Swapping residues on a nanobody against an antibiotic biosynthesis monooxygenase

Target, an Actinomycetaceae antibiotic biosynthesis monooxygenase (possibly one domain of it): MTFVNICALSYPQGAEKMIEERFAHRAEMVDTMEGFRAFKLLRPVEGENRYYVVTEWESEEAFNKYMEWRDTRPDPAKQPQNTGMEITLMNFETVEDTEVAGK

Starting nanobody: EVQLVESGGGLVQAGGFLRLSCELRGSSRSLRNMAWFRQAPGKEREFVAGMFWGAFVSEFVKGRFTISRDNAKSTVYLQMSSLKPEDTAIYFCARLKNTGRIRDPNDYEYWGRGTQVTVSS

Computed backbone of the complex, before any changes:
Amino acid sequence: MTFVNICALSYPQGAEKMIEERFAHRAEMVDTMEGFRAFKLLRPVEGENRYYVVTEWESEEAFNKYMEWRDTRPDPAKQPQNTGMEITLMNFETVEDTEVAGK
Amino acid sequence: EVQLVESGGGLVQAGGFLRLSCELRGSSRSLRNMAWFRQAPGKEREFVAGMFWGAFVSEFVKGRFTISRDNAKSTVYLQMSSLKPEDTAIYFCARLKNTGRIRDPNDYEYWGRGTQVTVSS
Repeated sequence: MTFVNICALSYPQGAEKMIEERFAHRAEMVDTMEGFRAFKLLRPVEGENRYYVVTEWESEEAFNKYMEWRDTRPDPAKQPQNTGMEITLMNFETVEDTEVAGK
Repeated sequence: EVQLVESGGGLVQAGGFLRLSCELRGSSRSLRNMAWFRQAPGKEREFVAGMFWGAFVSEFVKGRFTISRDNAKSTVYLQMSSLKPEDTAIYFCARLKNTGRIRDPNDYEYWGRGTQVTVSS
């Protein structure tokens, strides 16, 4: 069982490169955190119109420590402000031993 | 029990500054998913700023308001500058549910009692 956080990003048409560039650097930073398992940026193809930033962690505690660590980094006065972009945050636990294929 | 306590409101002249504080009290120590909303008389609550993956601000306060936090004090701050009469409202601190849209007040589960900000012309 792992903890999964998803940030679904609503974006205007034409912002695809900006979104992908913005989150490329974050992937490099997060993969050094204790308890980190995986990072994915999902580009919508069909059935969904938002990008998904997906991180997977050994536990919710590991994710919480990462979020606290991010907030202690220097230069909060120079931090870019996010305007115009809406996000939806979603949290999950993975389910082990799914028997979909095994009968 | 989780409690959100706002402070720092008051009366200020247009162009002035205020810093609002929201202290998180109770068993929860995480400042994750904290935001400020405001409500003027006769209007609905509207998103002002929040701290999630980063700092998010509404278009009407862009460049004037800054959100920050101090985890050691369990406190989130809203630094307000270049205040205008239309910024007059009750300002509420809130914390998002585990799942939700960050700008939708209906997706927030904990709310402070609010602090009044009045900006005179």

The site combines a target strand (E86 to N91), the loop before it (Q81 to M85) and a helical face around M67 to D71, with R22 and F23 on another helix. The nanobody starts with CDR3 along the strand, CDR2 against the loop and CDR1 by the helical face. Numbering is sequential along each chain, with no antibody scheme. Every structure and binding effect here is computed, and however believable, none is measured. Each step modifies the baseline, the best design so far, and swaps are always on the nanobody.

Step 1 combines F56Y, E59Q and N98L. In CDR2, F56 rests on target N82 and I87 and E59 hydrogen-bonds to T83, while N98 in CDR3 has a backbone hydrogen bond to N91. Computed binding goes down. The model cannot place the variant reliably, so no contacts explain why.

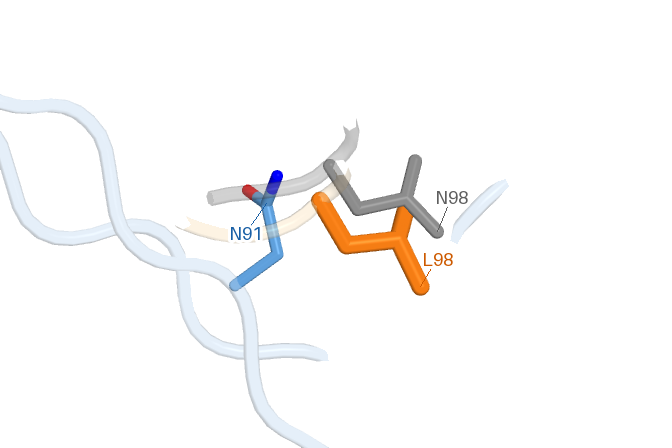
N98L beside target N91, with the old side chain gray, the new one orange and target residues blue. Each close-up shows one of several predicted models, with close polar atoms joined by dashes; the text goes by what most predictions agree on, which may be fewer bonds.

Step 2 tries F56I and E59D at the same CDR2 contacts, plus G100D, where glycine pairs backbone to backbone with target L89. It underperforms in silico, with an uncertain pose. An aspartate may sit badly beside that hydrophobic residue, but the swaps cannot be separated.

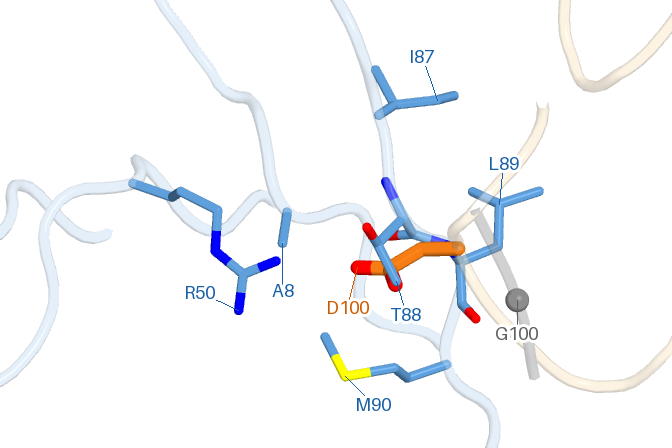
G100D laid onto the earlier pose, near target T88, L89 and M90.

Step 3 makes F52Y, L96V and I102G. All three original side chains touch target L89, and I102 also packs and pairs its backbone with I87. The variant is predicted to bind worse. No dependable pose emerges, though trimming two side chains plausibly strips hydrophobic cover from the strand.

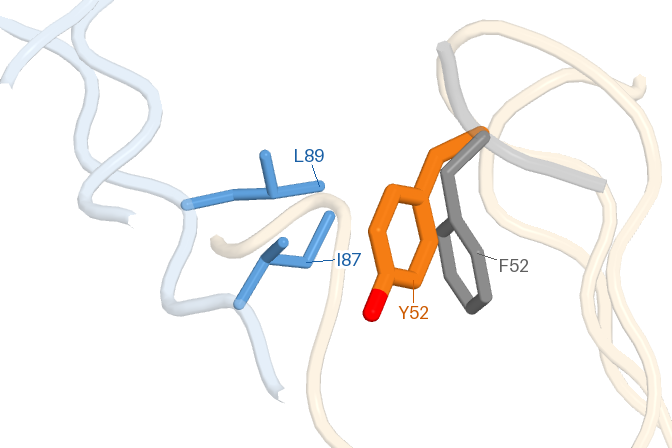
F52Y overlaid on the earlier pose, with target I87 and L89.

Step 4 is G54L alone, at a CDR2 glycine that only grazes target R70. It outperforms in silico and becomes the baseline. L54 lies against target R22 and the pose shifts: nanobody W53 reaches F23, and R32 leaves E60, F63 and N64 for M67 and D71. Leucine probably fills unused space along the nonpolar stem of the target's arginine.

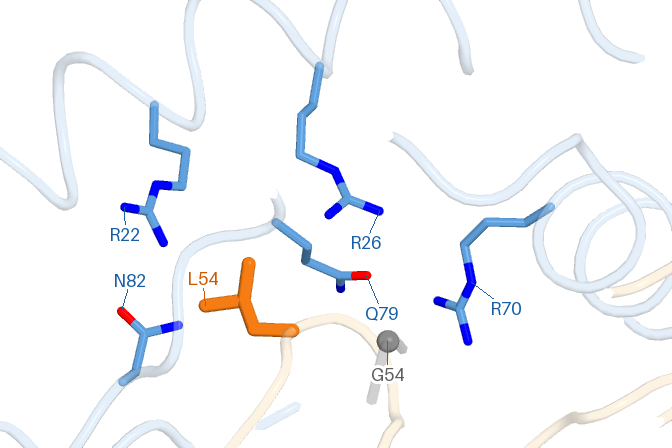
G54L among target R22, R26 and R70.

Step 5 brings S30D, N33F and M51V. S30 skims target E68, D71 and T72, N33 skims M67, D71 and L89, and M51 leans on Q79. Computed binding drops. F33 reaches I87, but V51 has no stable partner, nanobody R32 loses M67 and D71, and D30 sits close to the acidic E68 and D71. Charge repulsion is a likely contributor.

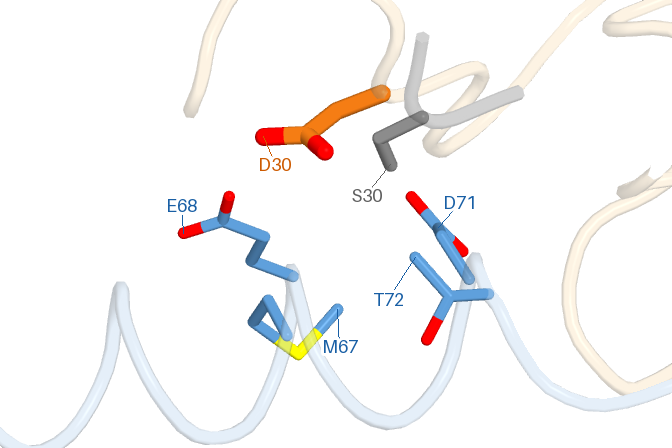
S30D next to target M67, E68, D71 and T72.

Step 6 tests A55G, G100S and R101N. A55 touches target Q81 and hydrogen-bonds through its backbone to N82, G100 pairs with L89, and R101 forms a salt bridge with E86. This one underperforms badly in silico. Without a trustworthy pose, the cause stays open.

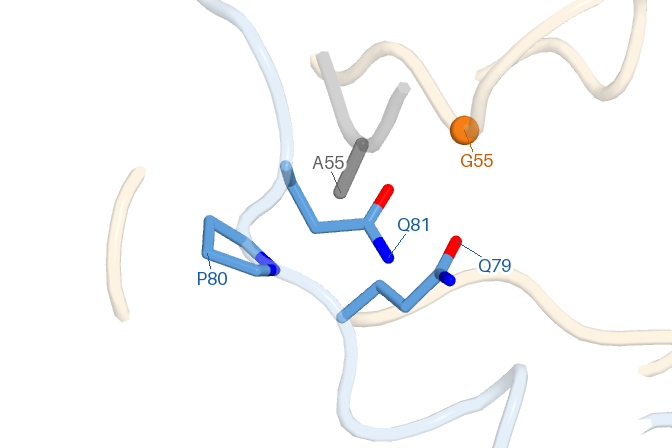
A55G beside target Q79, P80 and Q81.

Step 7 has R32N, L54I and R103N. R32 lies on target M67 and D71, L54 on R22, and R103 on E86 with a hydrogen bond to the M85 backbone. Predicted binding is far worse, and the pose is unresolved. Shorter asparagines may not reach what the arginines did.

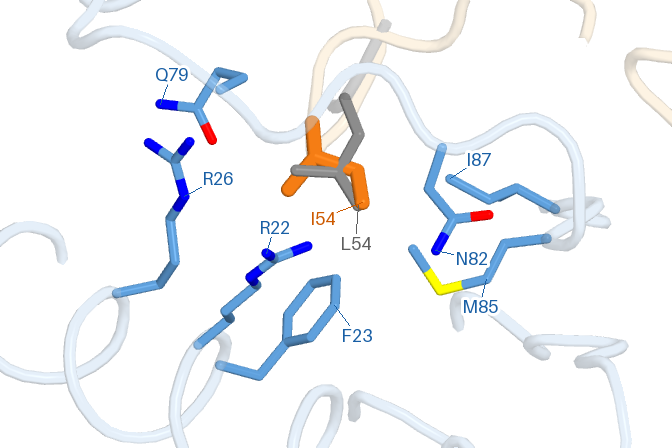
L54I amid target R22, F23 and R26.

Step 8 makes S30T, R32Q and W53L. S30 has only glancing contacts around target D71, R32 rests on M67 and D71, and W53 touches F23, R26 and R70, with a backbone hydrogen bond to R26. Computed binding goes up, making this the baseline. T30 hydrogen-bonds to target D71 and the M67 backbone, Q32 to R70 and D71, and L53 nestles among C7, F23, V53 and I87. Neutral polar groups seem to suit the mixed charges of the helix, and leucine the nonpolar cluster, though this step cannot divide the credit.

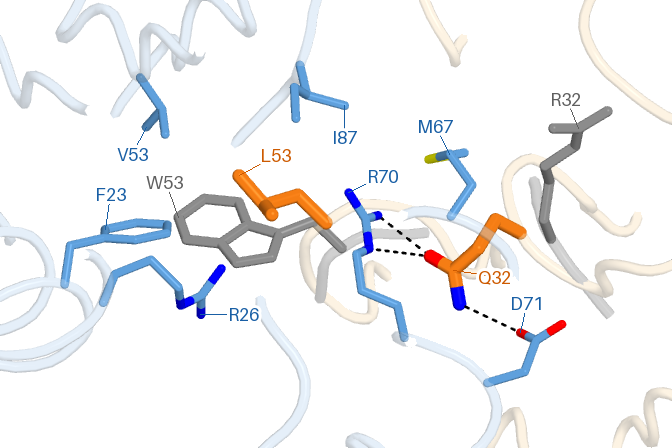
W53L and R32Q with target F23, V53, M67, R70, D71 and I87.

Step 9 pairs the reversions T30S and L54G with F56Y. T30 bonds to target M67 and D71, L54 touches R22, and F56 now covers M85, E86 and I87. The variant is predicted to bind much worse and has no reliable pose. Removing the leucine presumably gives back what step 4 gained, and the other swaps may add to that.

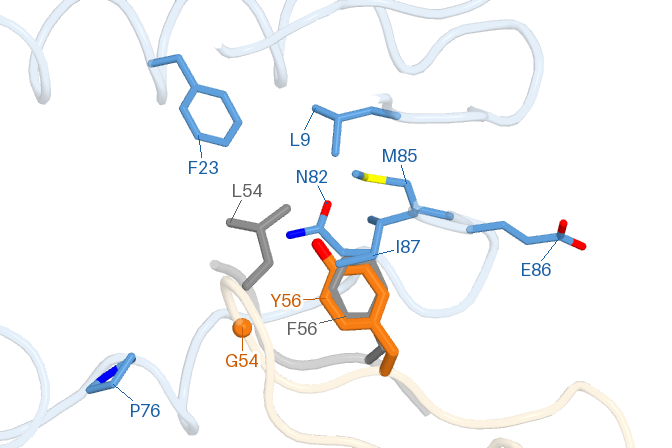
F56Y and L54G near target F23, M85, E86 and I87.

Step 10 tries R29L, L54V and G100R, whose original residues meet target E68, R22 and the L89 backbone, respectively. Computed binding falls sharply. The pose is in doubt, so valine's shorter reach and arginine's bulk at the strand are only suspects.

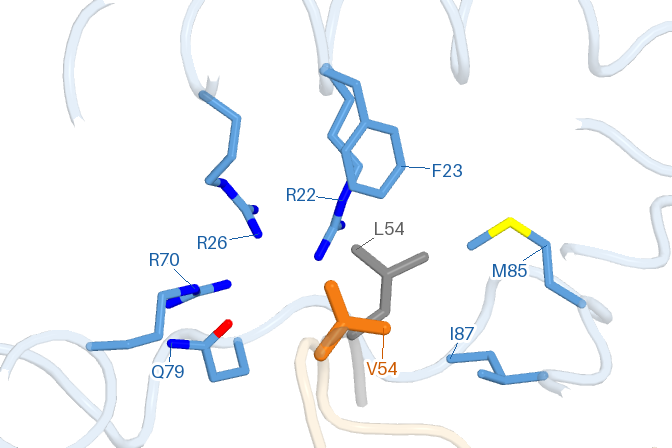
L54V with target R22, F23 and R26.

Step 11 combines L54Y, N98D and R103G. L54 sits on target R22, N98 brushes L89 and N91, and R103 holds M85 and E86. It underperforms heavily in silico, and the model settles on no pose. Adding an acid and removing a base could disfavor a strand that carries E86.

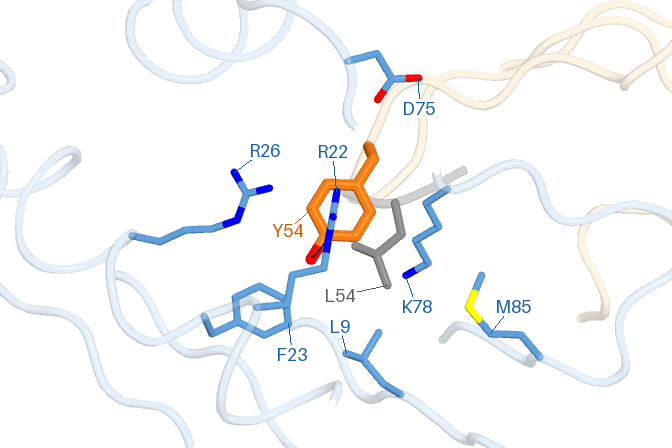
L54Y near target L9, R22, F23 and R26.

Step 12 is the single reversion Q32R. The glutamine packs against target M67 and R70 and hydrogen-bonds to R70 and D71. The design is predicted to bind far worse. R32 hardly engages N64, M67 or D71, nanobody T30 loses its hydrogen bonds, and R29 lets go of E68. This isolates glutamine's value in the present baseline: arginine is probably too long, and positively charged beside target R70, for CDR1 to stay seated.

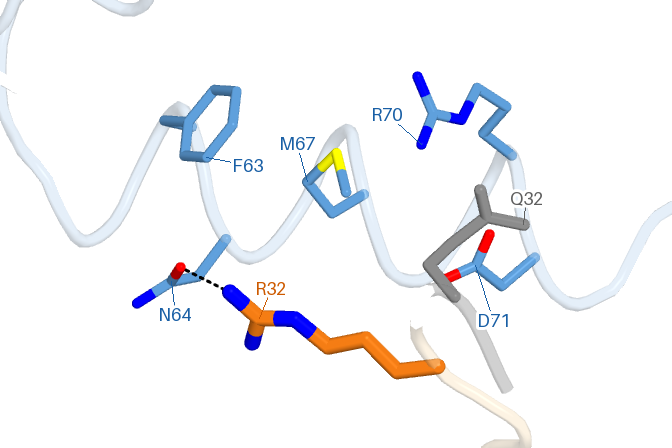
Q32R facing target N64, M67, R70 and D71.

Step 13 makes F52Y, T99L and G100F. F52 touches target I87 and has a backbone hydrogen bond to R70, T99 lies along L89, M90 and N91, and G100 pairs with L89. Computed binding goes down steeply. There is no credible pose, but the added bulk may crowd the strand pairing.

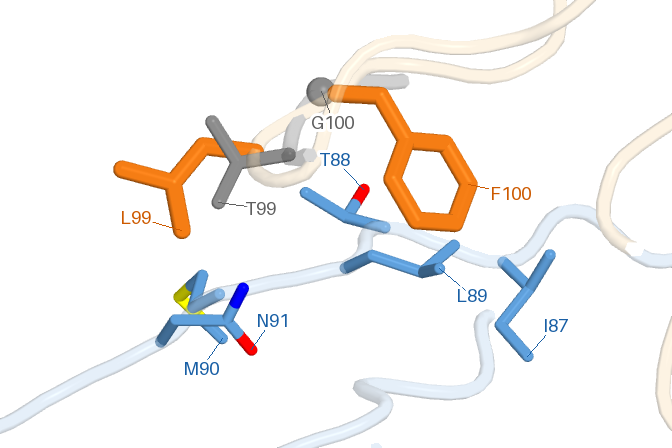
T99L and G100F superposed on the earlier pose, along target I87 to N91.

Step 14 joins T30S, Q32R and F56Y, changing the CDR1 residues bonded to target D71 and the ring over M85 to I87. It underperforms by a wide margin in silico, with the pose uncertain. Given step 12, Q32R could be enough to explain that.

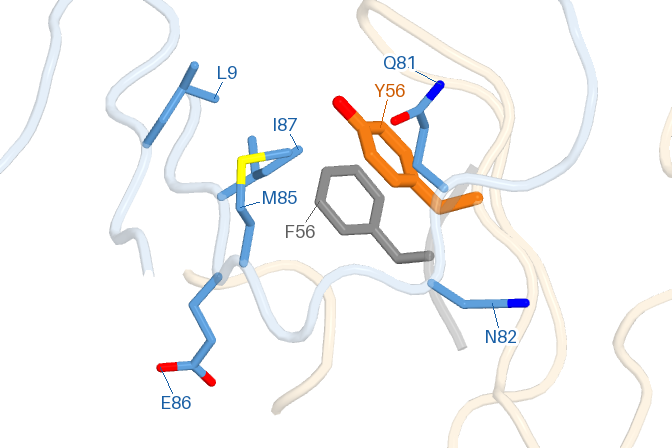
F56Y by target N82, M85, E86 and I87.

Step 15 introduces A55S, R101T and I102M. A55 contacts target Q81 and N82, R101 has its E86 salt bridge and touches T88, and I102 packs and pairs with I87. The variant is predicted to bind far better and takes over as the baseline. S55 keeps the backbone bonds to N82, and T101 rests on E86 and hydrogen-bonds to T88. M102 retains I87, and both it and R103 gain backbone hydrogen bonds to E86, while L54 reaches target L9. A closer fit to the strand may outweigh the lost salt bridge, though no swap is tested alone.

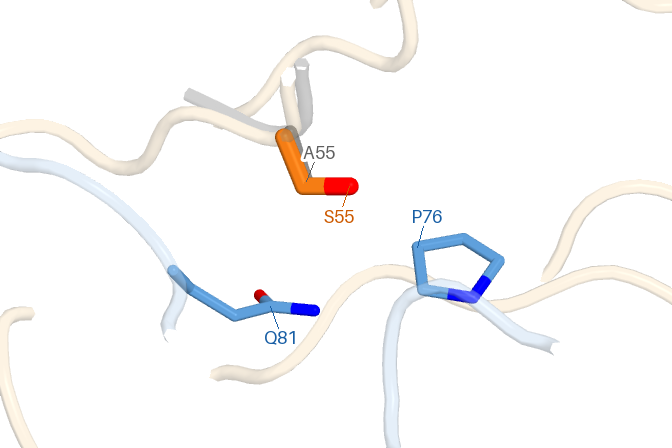
A55S near target P76 and Q81.

Step 16 tries L31W, G100A and T101V. The L31 and G100 backbones bond to target D71 and L89, and T101 contacts E86 and T88. Computed binding goes down a long way. Both backbone bonds survive, but V101, with no hydroxyl, loses the T88 bond and barely meets the strand. CDR1 also gives up contacts with target M67, E68 and R70, so the damage may come from either loop.

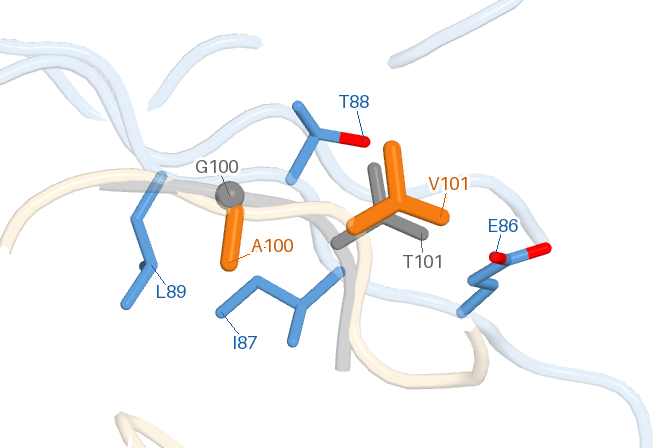
T101V and G100A along target E86 to L89.

Step 17 makes V57I, L96I and T99A. V57 touches target Q81 and pairs with N82, L96 touches L89, and T99 spans L89 to N91. Computed binding is about level, and the baseline stays. I57 adds contact with T83, while I96 and A99 draw back from the strand. Either these contacts matter little or the gains and losses cancel.

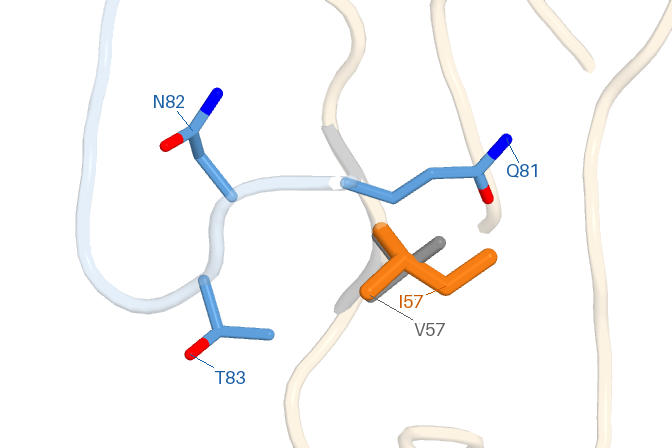
V57I against target Q81, N82 and T83.

Step 18 is T99D alone, at the threonine lying along target L89, M90 and N91. It underperforms in silico. D99 scarcely reaches the strand, and in CDR1, R29 loses E68 and T30 its bond to M67. Alanine also gave up this packing in step 17 with no net cost, so a charge beside nonpolar residues is the likelier problem.

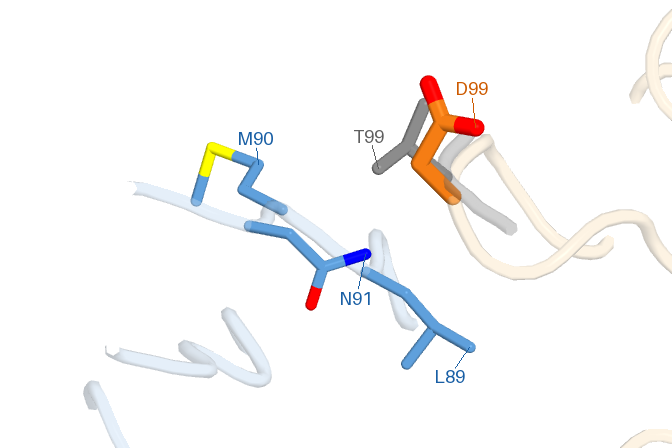
T99D beside target L89, M90 and N91.

Step 19 combines R29H, F56Y and G100F. R29 touches target E68, F56 covers N82, M85 and I87, and G100 pairs with L89. Predicted binding is much worse, with no firm pose to explain it. Both aromatic swaps have appeared in other losing combinations, but never alone.

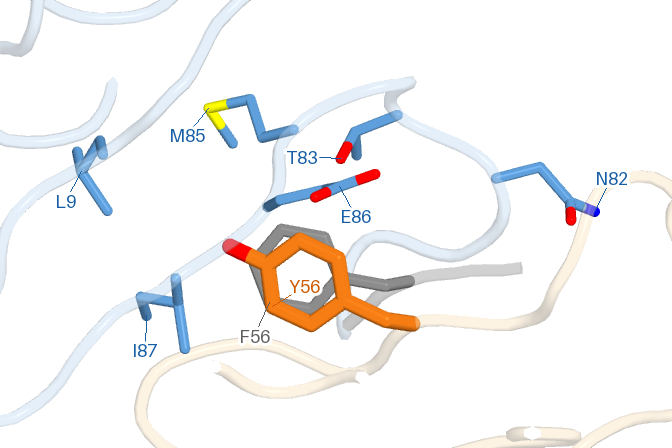
F56Y with target N82, M85 and I87.

The best design overall comes from step 15 and carries S30T, R32Q, W53L, G54L, A55S, R101T and I102M. It is predicted to bind far better than the start, with a confidently modelled interface.

Final nanobody: EVQLVESGGGLVQAGGFLRLSCELRGSSRTLQNMAWFRQAPGKEREFVAGMFLLSFVSEFVKGRFTISRDNAKSTVYLQMSSLKPEDTAIYFCARLKNTGTMRDPNDYEYWGRGTQVTVSS

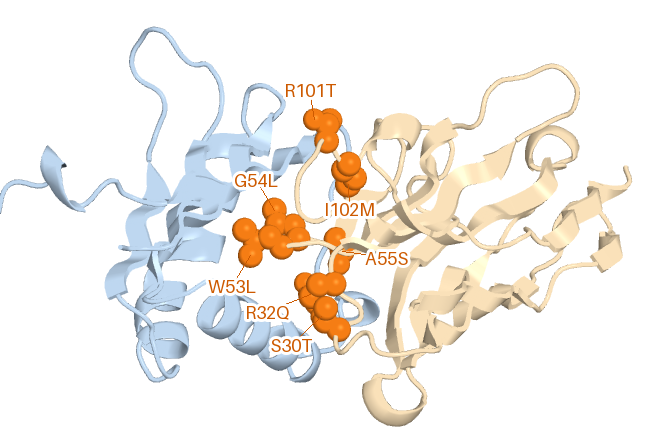
The final complex, with the target pale blue, the nanobody pale orange and side chains changed from the start as orange spheres.

Against this target, the predictions favor neutral hydrogen-bonding side chains in CDR1, with T30 and especially Q32 facing target M67, R70 and D71. In CDR2 they favor leucines at 53 and 54 for the patch around target C7, L9, R22 and F23, with F56 over M85 and I87 and the backbones of S55 and V57 bonded to N82. In CDR3 they favor close pairing with the target strand, through G100, a hydroxyl at 101 for T88, and M102 and R103 along M85 to I87.

The clearest things to avoid are arginine at 32 in this setting, aspartate at 99 and an empty position 54. An acid at 30, valine at 101 and any replacement of F56 or G100 also look unfavorable, but those come only from combined swaps, so the evidence is weaker.